# Shaping a minibinder against a bacterial deaminase

The target is a bacterial 2-iminobutanoate/2-iminopropanoate deaminase, shown here as a sequence that may represent one domain of the protein. The binding site consists almost entirely of loops, chiefly a proline-rich stretch near the N-terminus and a second loop carrying several polar and charged side chains.

Target sequence: MTRKAFSSDRTPPPAGTYSVAIQAQGLIFLSGQTPRDVHNVRHGDKPFAEQARMALDNLQAAAEAAGSSLRDAVKVSVFLKNPADAKEFDAIYAGYVGDPPPARTLTQSNFAGFDIEVDAVLLARQA

The binder has 63 residues and meets this site with two helices and a C-terminal tail.

Starting binder: SKYTPAEIETRLRAEHARLSVISEAVYKKGIKLSKREERELQRGWVRVYALMRKHGVVAPDFN

Predicted complex (target, then binder):
């Protein structure tokens, strides 16, 4: 059994012991993304919608580095600092994912310095 | 290695701090970087985190 990791210069640098994306057995697992830019600055000072789009754009870039897309997501986990943002997140998120939409968990989480983290599991595309 | 584990940690934390100053200046002060400088900053971040992982140094901004 082998696994293949991917990196991208379009995502923020990984700050810990994790791969941006890793593929095994026909699935691609994406590390959680936050509103952090490629220069390693966290944009937690921005409105929630901007933070959500940045986090989802980072996740899409990670998917593309692995040869896939959020349109191929089968599981998404969403962590919100403020649960009241769930409706706004859902409206933005709908534009990133495919049909049928992925399985999803959405829950509250405590963070310092930003309002959202999101990860995904994708189908790998055949070469 | 030419350095002790403590010296390695000190050097890695200093490099992390140096990169942080540059990144914050770009974001907060609108400092413009050339395309070469942009690539170097980005590669610097990737490298410093990779070395921190290799040497068991926990990054201060680990998320």
């Amino acid at each position: 059994m082998t696994r293949k990791a991917f990196s991208s210069d379009r995502t923020p640098p990984p700050a810990g012991t994790y791969s941006v994306a890793i593929q095994a057995q026909g699935l691609i697992f994406l590390s959680g993304q936050t509103p952090r830019d490629v220069h390693n600055v966290r944009h937690g000072d921005k409105p929630f919608a901007e933070q959500a789009r940045m986090a989802l754009d980072n996740l899409q870039a990670a998917a593309e580095a692995a040869g896939s897309s959020l349109r191929d997501a089968v599981k998404v986990s969403v962590f919100l600092k403020n649960p009241a943002d769930a409706k706004e997140f859902d409206a933005i998120y709908a534009g990133y994912v495919g049909d049928p939409p992925p399985a999803r968990t959405l829950t509250q989480s405590n963070f310092a310095g930003f309002d959202i983290e999101v990860d995904a599991v994708l189908l790998a595309r055949q070469a | 290695s030419k350095y002790t584990p403590a010296e390695i940690e000190t050097r890695l934390r200093a490099e992390h701090a140096r990169l942080s100053v540059i990144s914050e200046a770009v974001y907060k002060k609108g400092i413009k970087l050339s395309k070469r400088e942009e690539r170097e900053l980005q590669r610097g971040w990737v490298r410093v985190y990779a070395l921190m992982r290799k040497h068991g140094v926990v990054a201060p901004d680990f998320n």

All structures and binding effects described here are predicted by computation, and none has been measured. Each design makes one substitution in the current lead, the best binder so far, and is compared with it. The starting binder is the first lead.

## Along the two helices

The first design makes the substitution Y49I in helix 2. The binder's Y49 lies against target residues P13, P14, A15 and N40, and hydrogen-bonds to N40. The change is expected to hurt, so tyrosine stays. No reliable pose emerges for the variant, which leaves its contacts unknown. A short, branched side chain plausibly cannot cover the prolines as a flat ring does.

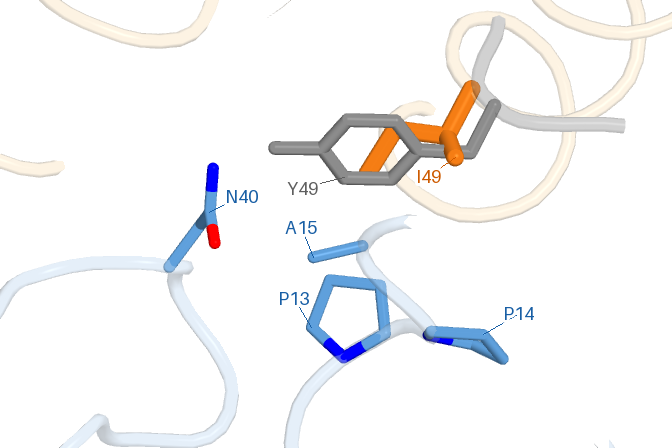
Y49I with target P13, P14, A15 and N40, showing the old side chain in gray, the new one in orange and target residues in blue. In every panel, a dashed line is a polar contact in that particular model; the text follows the consensus of the predictions, so the two can differ.

One turn along the helix, R53A replaces an arginine that hydrogen-bonds to the target backbone at P14 and G16 and rests on T17. Predicted binding is about the same, and the current lead stands. Alanine only grazes T17. The lost bonds may be worth little on balance, since exposed polar groups can bond to water instead.

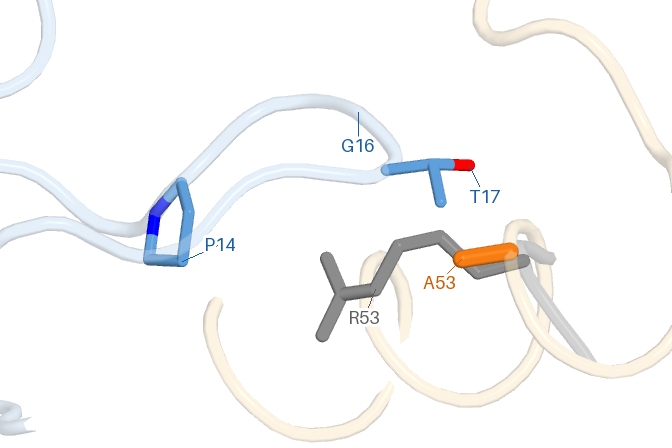
R53A beside target P14, G16 and T17.

In helix 1, E24D shortens a glutamate that makes only glancing contact with target V41. This is expected neither to help nor to hurt, and it is not carried forward. Aspartate touches V41 just as lightly, suggesting that neither acid contributes much to the interface.

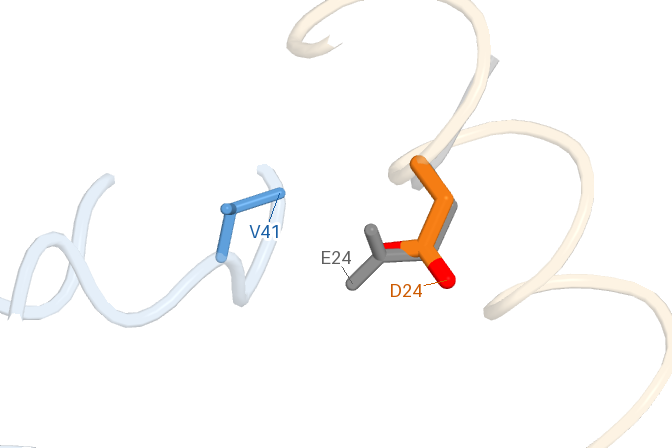
E24D next to target V41.

The binder's L41, in helix 2, sits against target H39, and L41Q gives it a polar amide. The substitution is expected to hurt and is set aside. The complex cannot be modelled with confidence, so any explanation is tentative, but the histidine ring may favor a nonpolar neighbor at this spot.

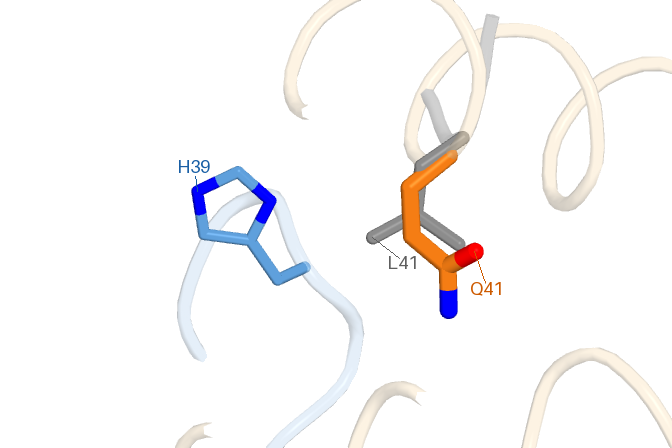
L41Q with target H39.

Y27Q removes a helix 1 ring that contacts target V41, H43 and K46 and hydrogen-bonds to D45. Little change in binding is expected, and the current lead keeps its tyrosine. Glutamine lies against target V41 and R42 and bonds to the R42 backbone.

Other contacts rearrange too. Binder V26 reaches target V41, and the backbone of binder E38 bonds to target H39. Meanwhile, binder S23 and Y49 lose their packing against target H39 and N40 respectively, and binder D61 loses its bond to N40. These gains and losses may roughly cancel.

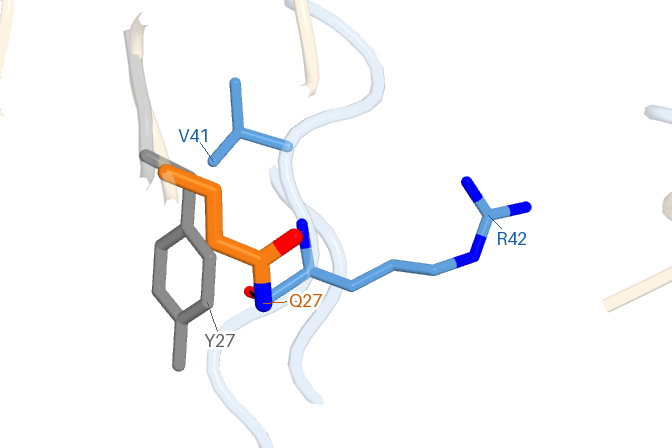
Y27Q with target V41 and R42, the old binder superimposed on the new pose.

## Across the target's two loops

Y49F takes the hydroxyl off the tyrosine that covers target P13, P14, A15 and N40 and hydrogen-bonds to N40. This substitution is expected to help, and the design becomes the current lead. Phenylalanine keeps the same packing partners without the hydrogen bond, while binder N63 gains a bond to target E117. Taken with Y49I, this suggests that the ring is the useful part. The hydroxyl may cost more to strip of water than its bond repays.

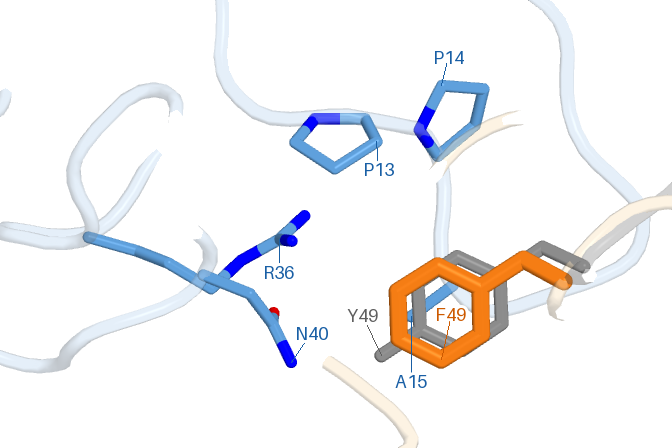
Y49F among target P13, P14, A15, R36 and N40.

Earlier in helix 2, binder Q42 touches target D9 and bonds to its backbone. Substituting histidine, Q42H, is expected to help, and it joins F49 in the current lead. The histidine contacts target D9 and V38 and bonds to the backbone of T11. Binder V46 now meets target P13, although binder N63 loses its bonds to target R42 and E117. A ring that can both pack and hydrogen-bond probably suits this position between the two loops.

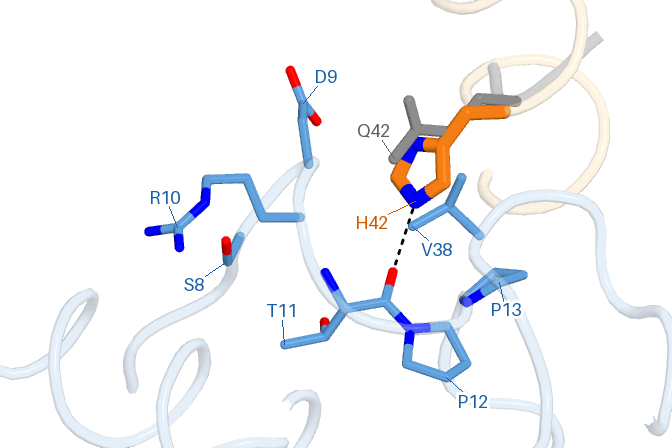
Q42H with target S8 through P13 and V38.

E24W puts a large aromatic side chain in place of the helix 1 glutamate that skims target V41. The expected effect is neutral, so glutamate remains. Tryptophan does settle against V41, but extra contact at this apparently peripheral position brings no predicted advantage.

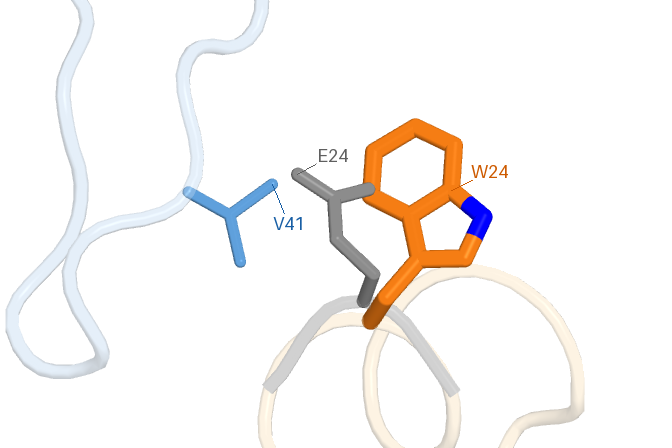
E24W beside target V41.

The next design, H42N, replaces the histidine that lies against target D9 and V38 and bonds to the T11 backbone. It is expected to hurt, and histidine is retained. Asparagine bonds to the backbone of target V38, and the backbone of binder N63 regains its bond to target R42, but the packing at position 42 disappears. Both amides tried here rank below histidine, which points to the ring's surface as the likely benefit.

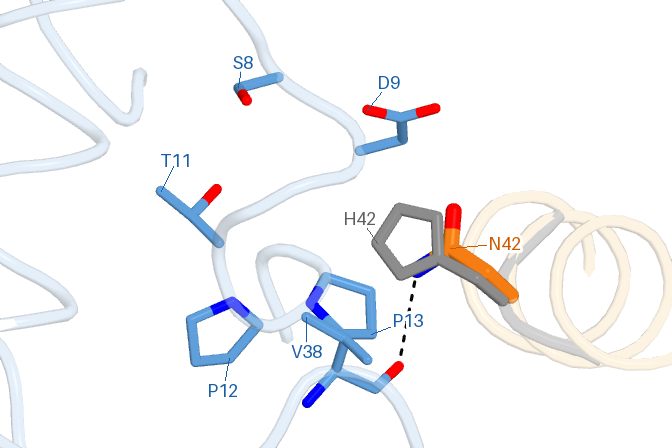
H42N with target S8, D9, T11, P12, P13 and V38.

L41F enlarges the binder leucine that rests on target H39. Phenylalanine is expected to hurt, leaving the current lead unchanged. It still contacts H39, and hydrogen bonds appear from binder E38 to H39 and from the backbone of binder N63 to target R42. These contacts do not explain the result. With glutamine also disfavored, the position may need leucine's shape as well as its nonpolar character.

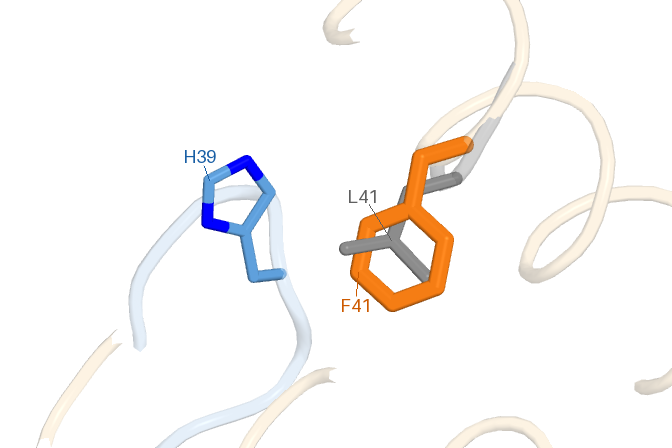
L41F next to target H39.

## The binder's loops and the end of helix 2

At the tip of the binder's tail, N63 now bonds through its backbone to target R36. N63Y is expected to make little difference and is not adopted. Tyrosine lies against target F114, and the R36 bond is gone. A chain end is often mobile, which may limit the value of either contact.

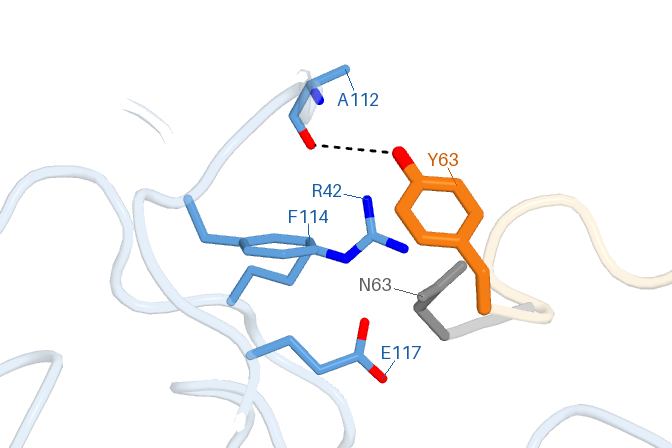
N63Y with target R42, A112, F114 and E117.

N63L changes the same asparagine, with its backbone bond to target R36, to an aliphatic residue. Predicted binding stays level, and the current lead keeps N63. Leucine also reaches target F114, while the backbone of binder D61 bonds to target R42. Neither kind of hydrophobic side chain seems to gain much from F114.

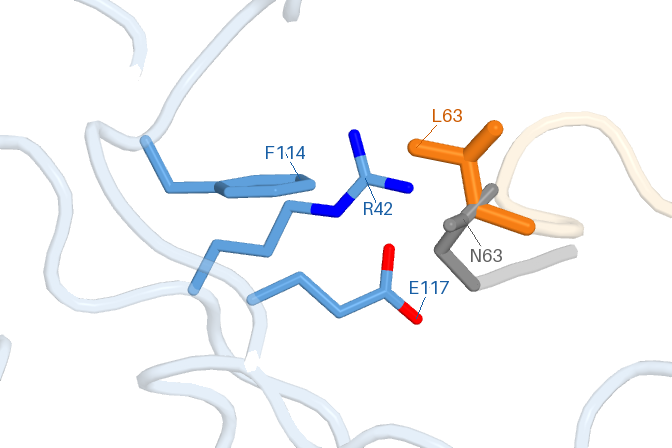
N63L near target R42, F114 and E117.

In the loop joining the binder's helices, L33T replaces a leucine that only brushes target H39. The change is expected to hurt, so leucine stays. Threonine has no persistent contact with the target, and binder H42 switches its hydrogen bond from the backbone of target T11 to that of V38. So small a loss of direct contact hardly accounts for the outcome. Leucine may instead support the binder's own fold and the placement of its helices.

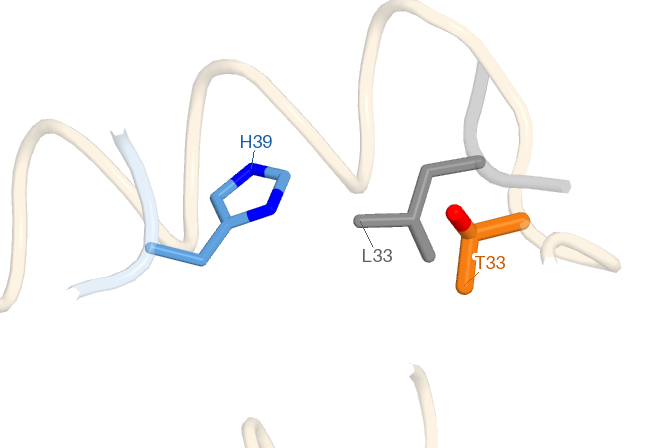
L33T with target H39.

R53S shortens the helix 2 arginine, which in the current lead bonds to the backbone of target P14 and G16 and lies against G16 and T17. No real gain or loss is expected, and arginine is kept. Serine forms a hydrogen bond to T17. Since alanine fares similarly with no such bond, the position appears tolerant.

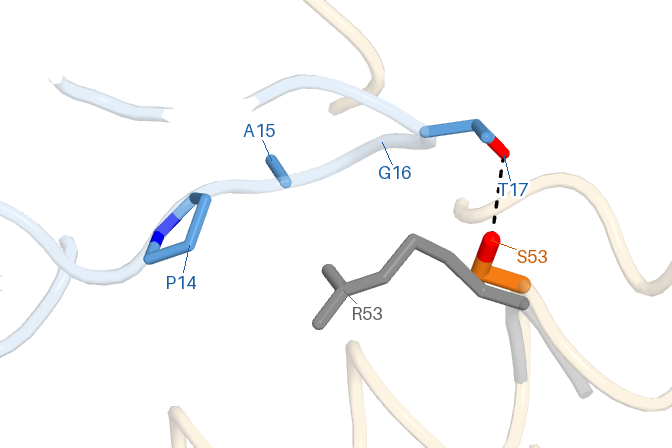
R53S beside target P14, A15, G16 and T17.

## Helix 2 opposite target H39

Binder E38 leans on target H39, and E38S trades its long acidic side chain for a small hydroxyl-bearing one. This is expected to help, and the substitution enters the current lead. Serine hydrogen-bonds to H39 through both its side chain and its backbone, and binder H42 gains contact with target P13. A short side chain probably lets H39 approach the helix more easily, with less flexibility to give up on binding.

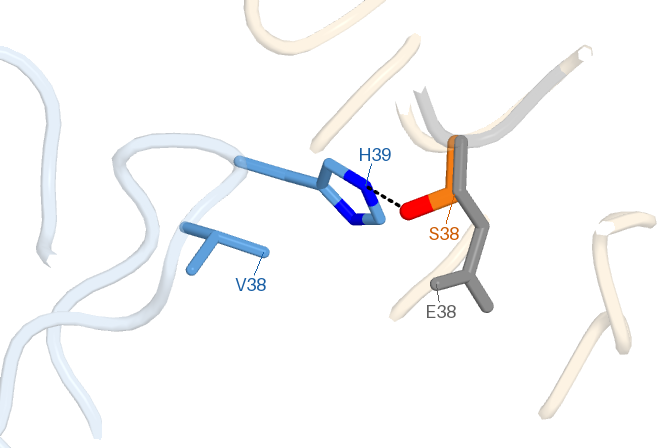
E38S with target V38 and H39.

W45Q replaces the binder tryptophan that spans target P13, H39 and N40 and bonds to the H39 backbone. It is expected to hurt severely, and tryptophan stays. Glutamine preserves that bond and the contacts with P13 and H39, but no longer lies against N40. Binder E24 meets target V41, binder R43 forms a salt bridge with target D9, and binder N63 moves its bond from target R42 to Y18. These scattered contacts apparently cannot replace a broad, rigid indole filling the space between the loops.

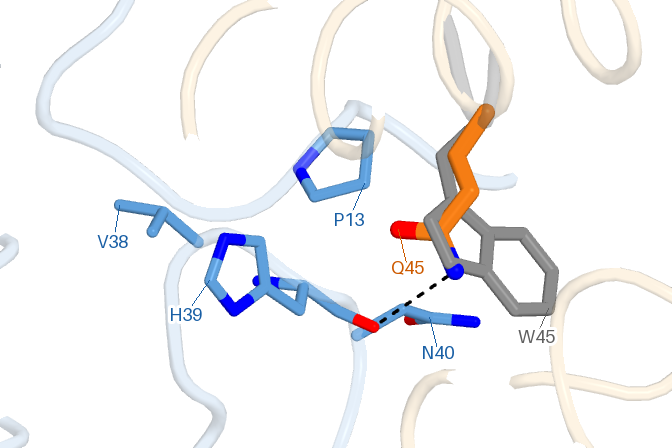
W45Q among target P13, V38, H39 and N40.

## The interface as a whole

The best design overall carries E38S, Q42H and Y49F. Its predicted binding is far better than that of the starting binder, and its interface is modelled with confidence.

Final binder: SKYTPAEIETRLRAEHARLSVISEAVYKKGIKLSKRESRELHRGWVRVFALMRKHGVVAPDFN

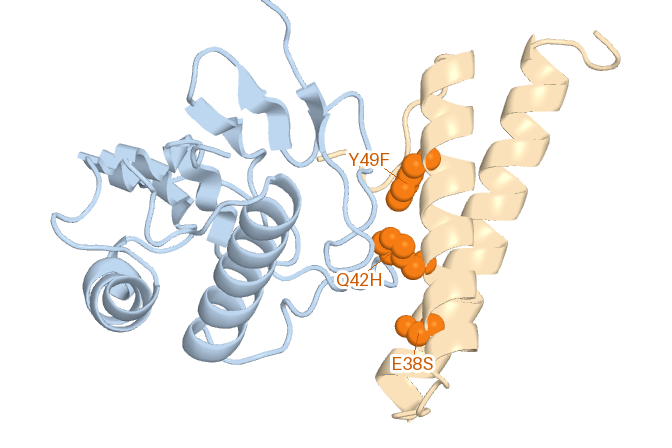
The whole final complex, with the target in pale blue, the binder in pale orange and the side chains that differ from the start as orange spheres.

Against this target, the predictions favor a helix that lays rings across both loops. Binder W45 appears central, covering target P13, H39 and N40. Binder position 49 does best with phenylalanine over target P13 through A15. Position 42 favors histidine, which in the final model contacts target D9 and P13 and bonds to the V38 backbone. Around target H39, the preferred binder residues are a small, hydrogen-bonding serine at 38 and leucine at 41, with another leucine at 33 in the connecting loop.

The predictions argue against replacing the binder's rings with amides at 42 or 45 or with isoleucine at 49. They also disfavor glutamine or phenylalanine at 41 and threonine at 33. Binder positions 24, 27, 53 and 63 accept the substitutions tried without a clear gain, so the modelled preference is for a close fit along helix 2 over added contacts at the margins.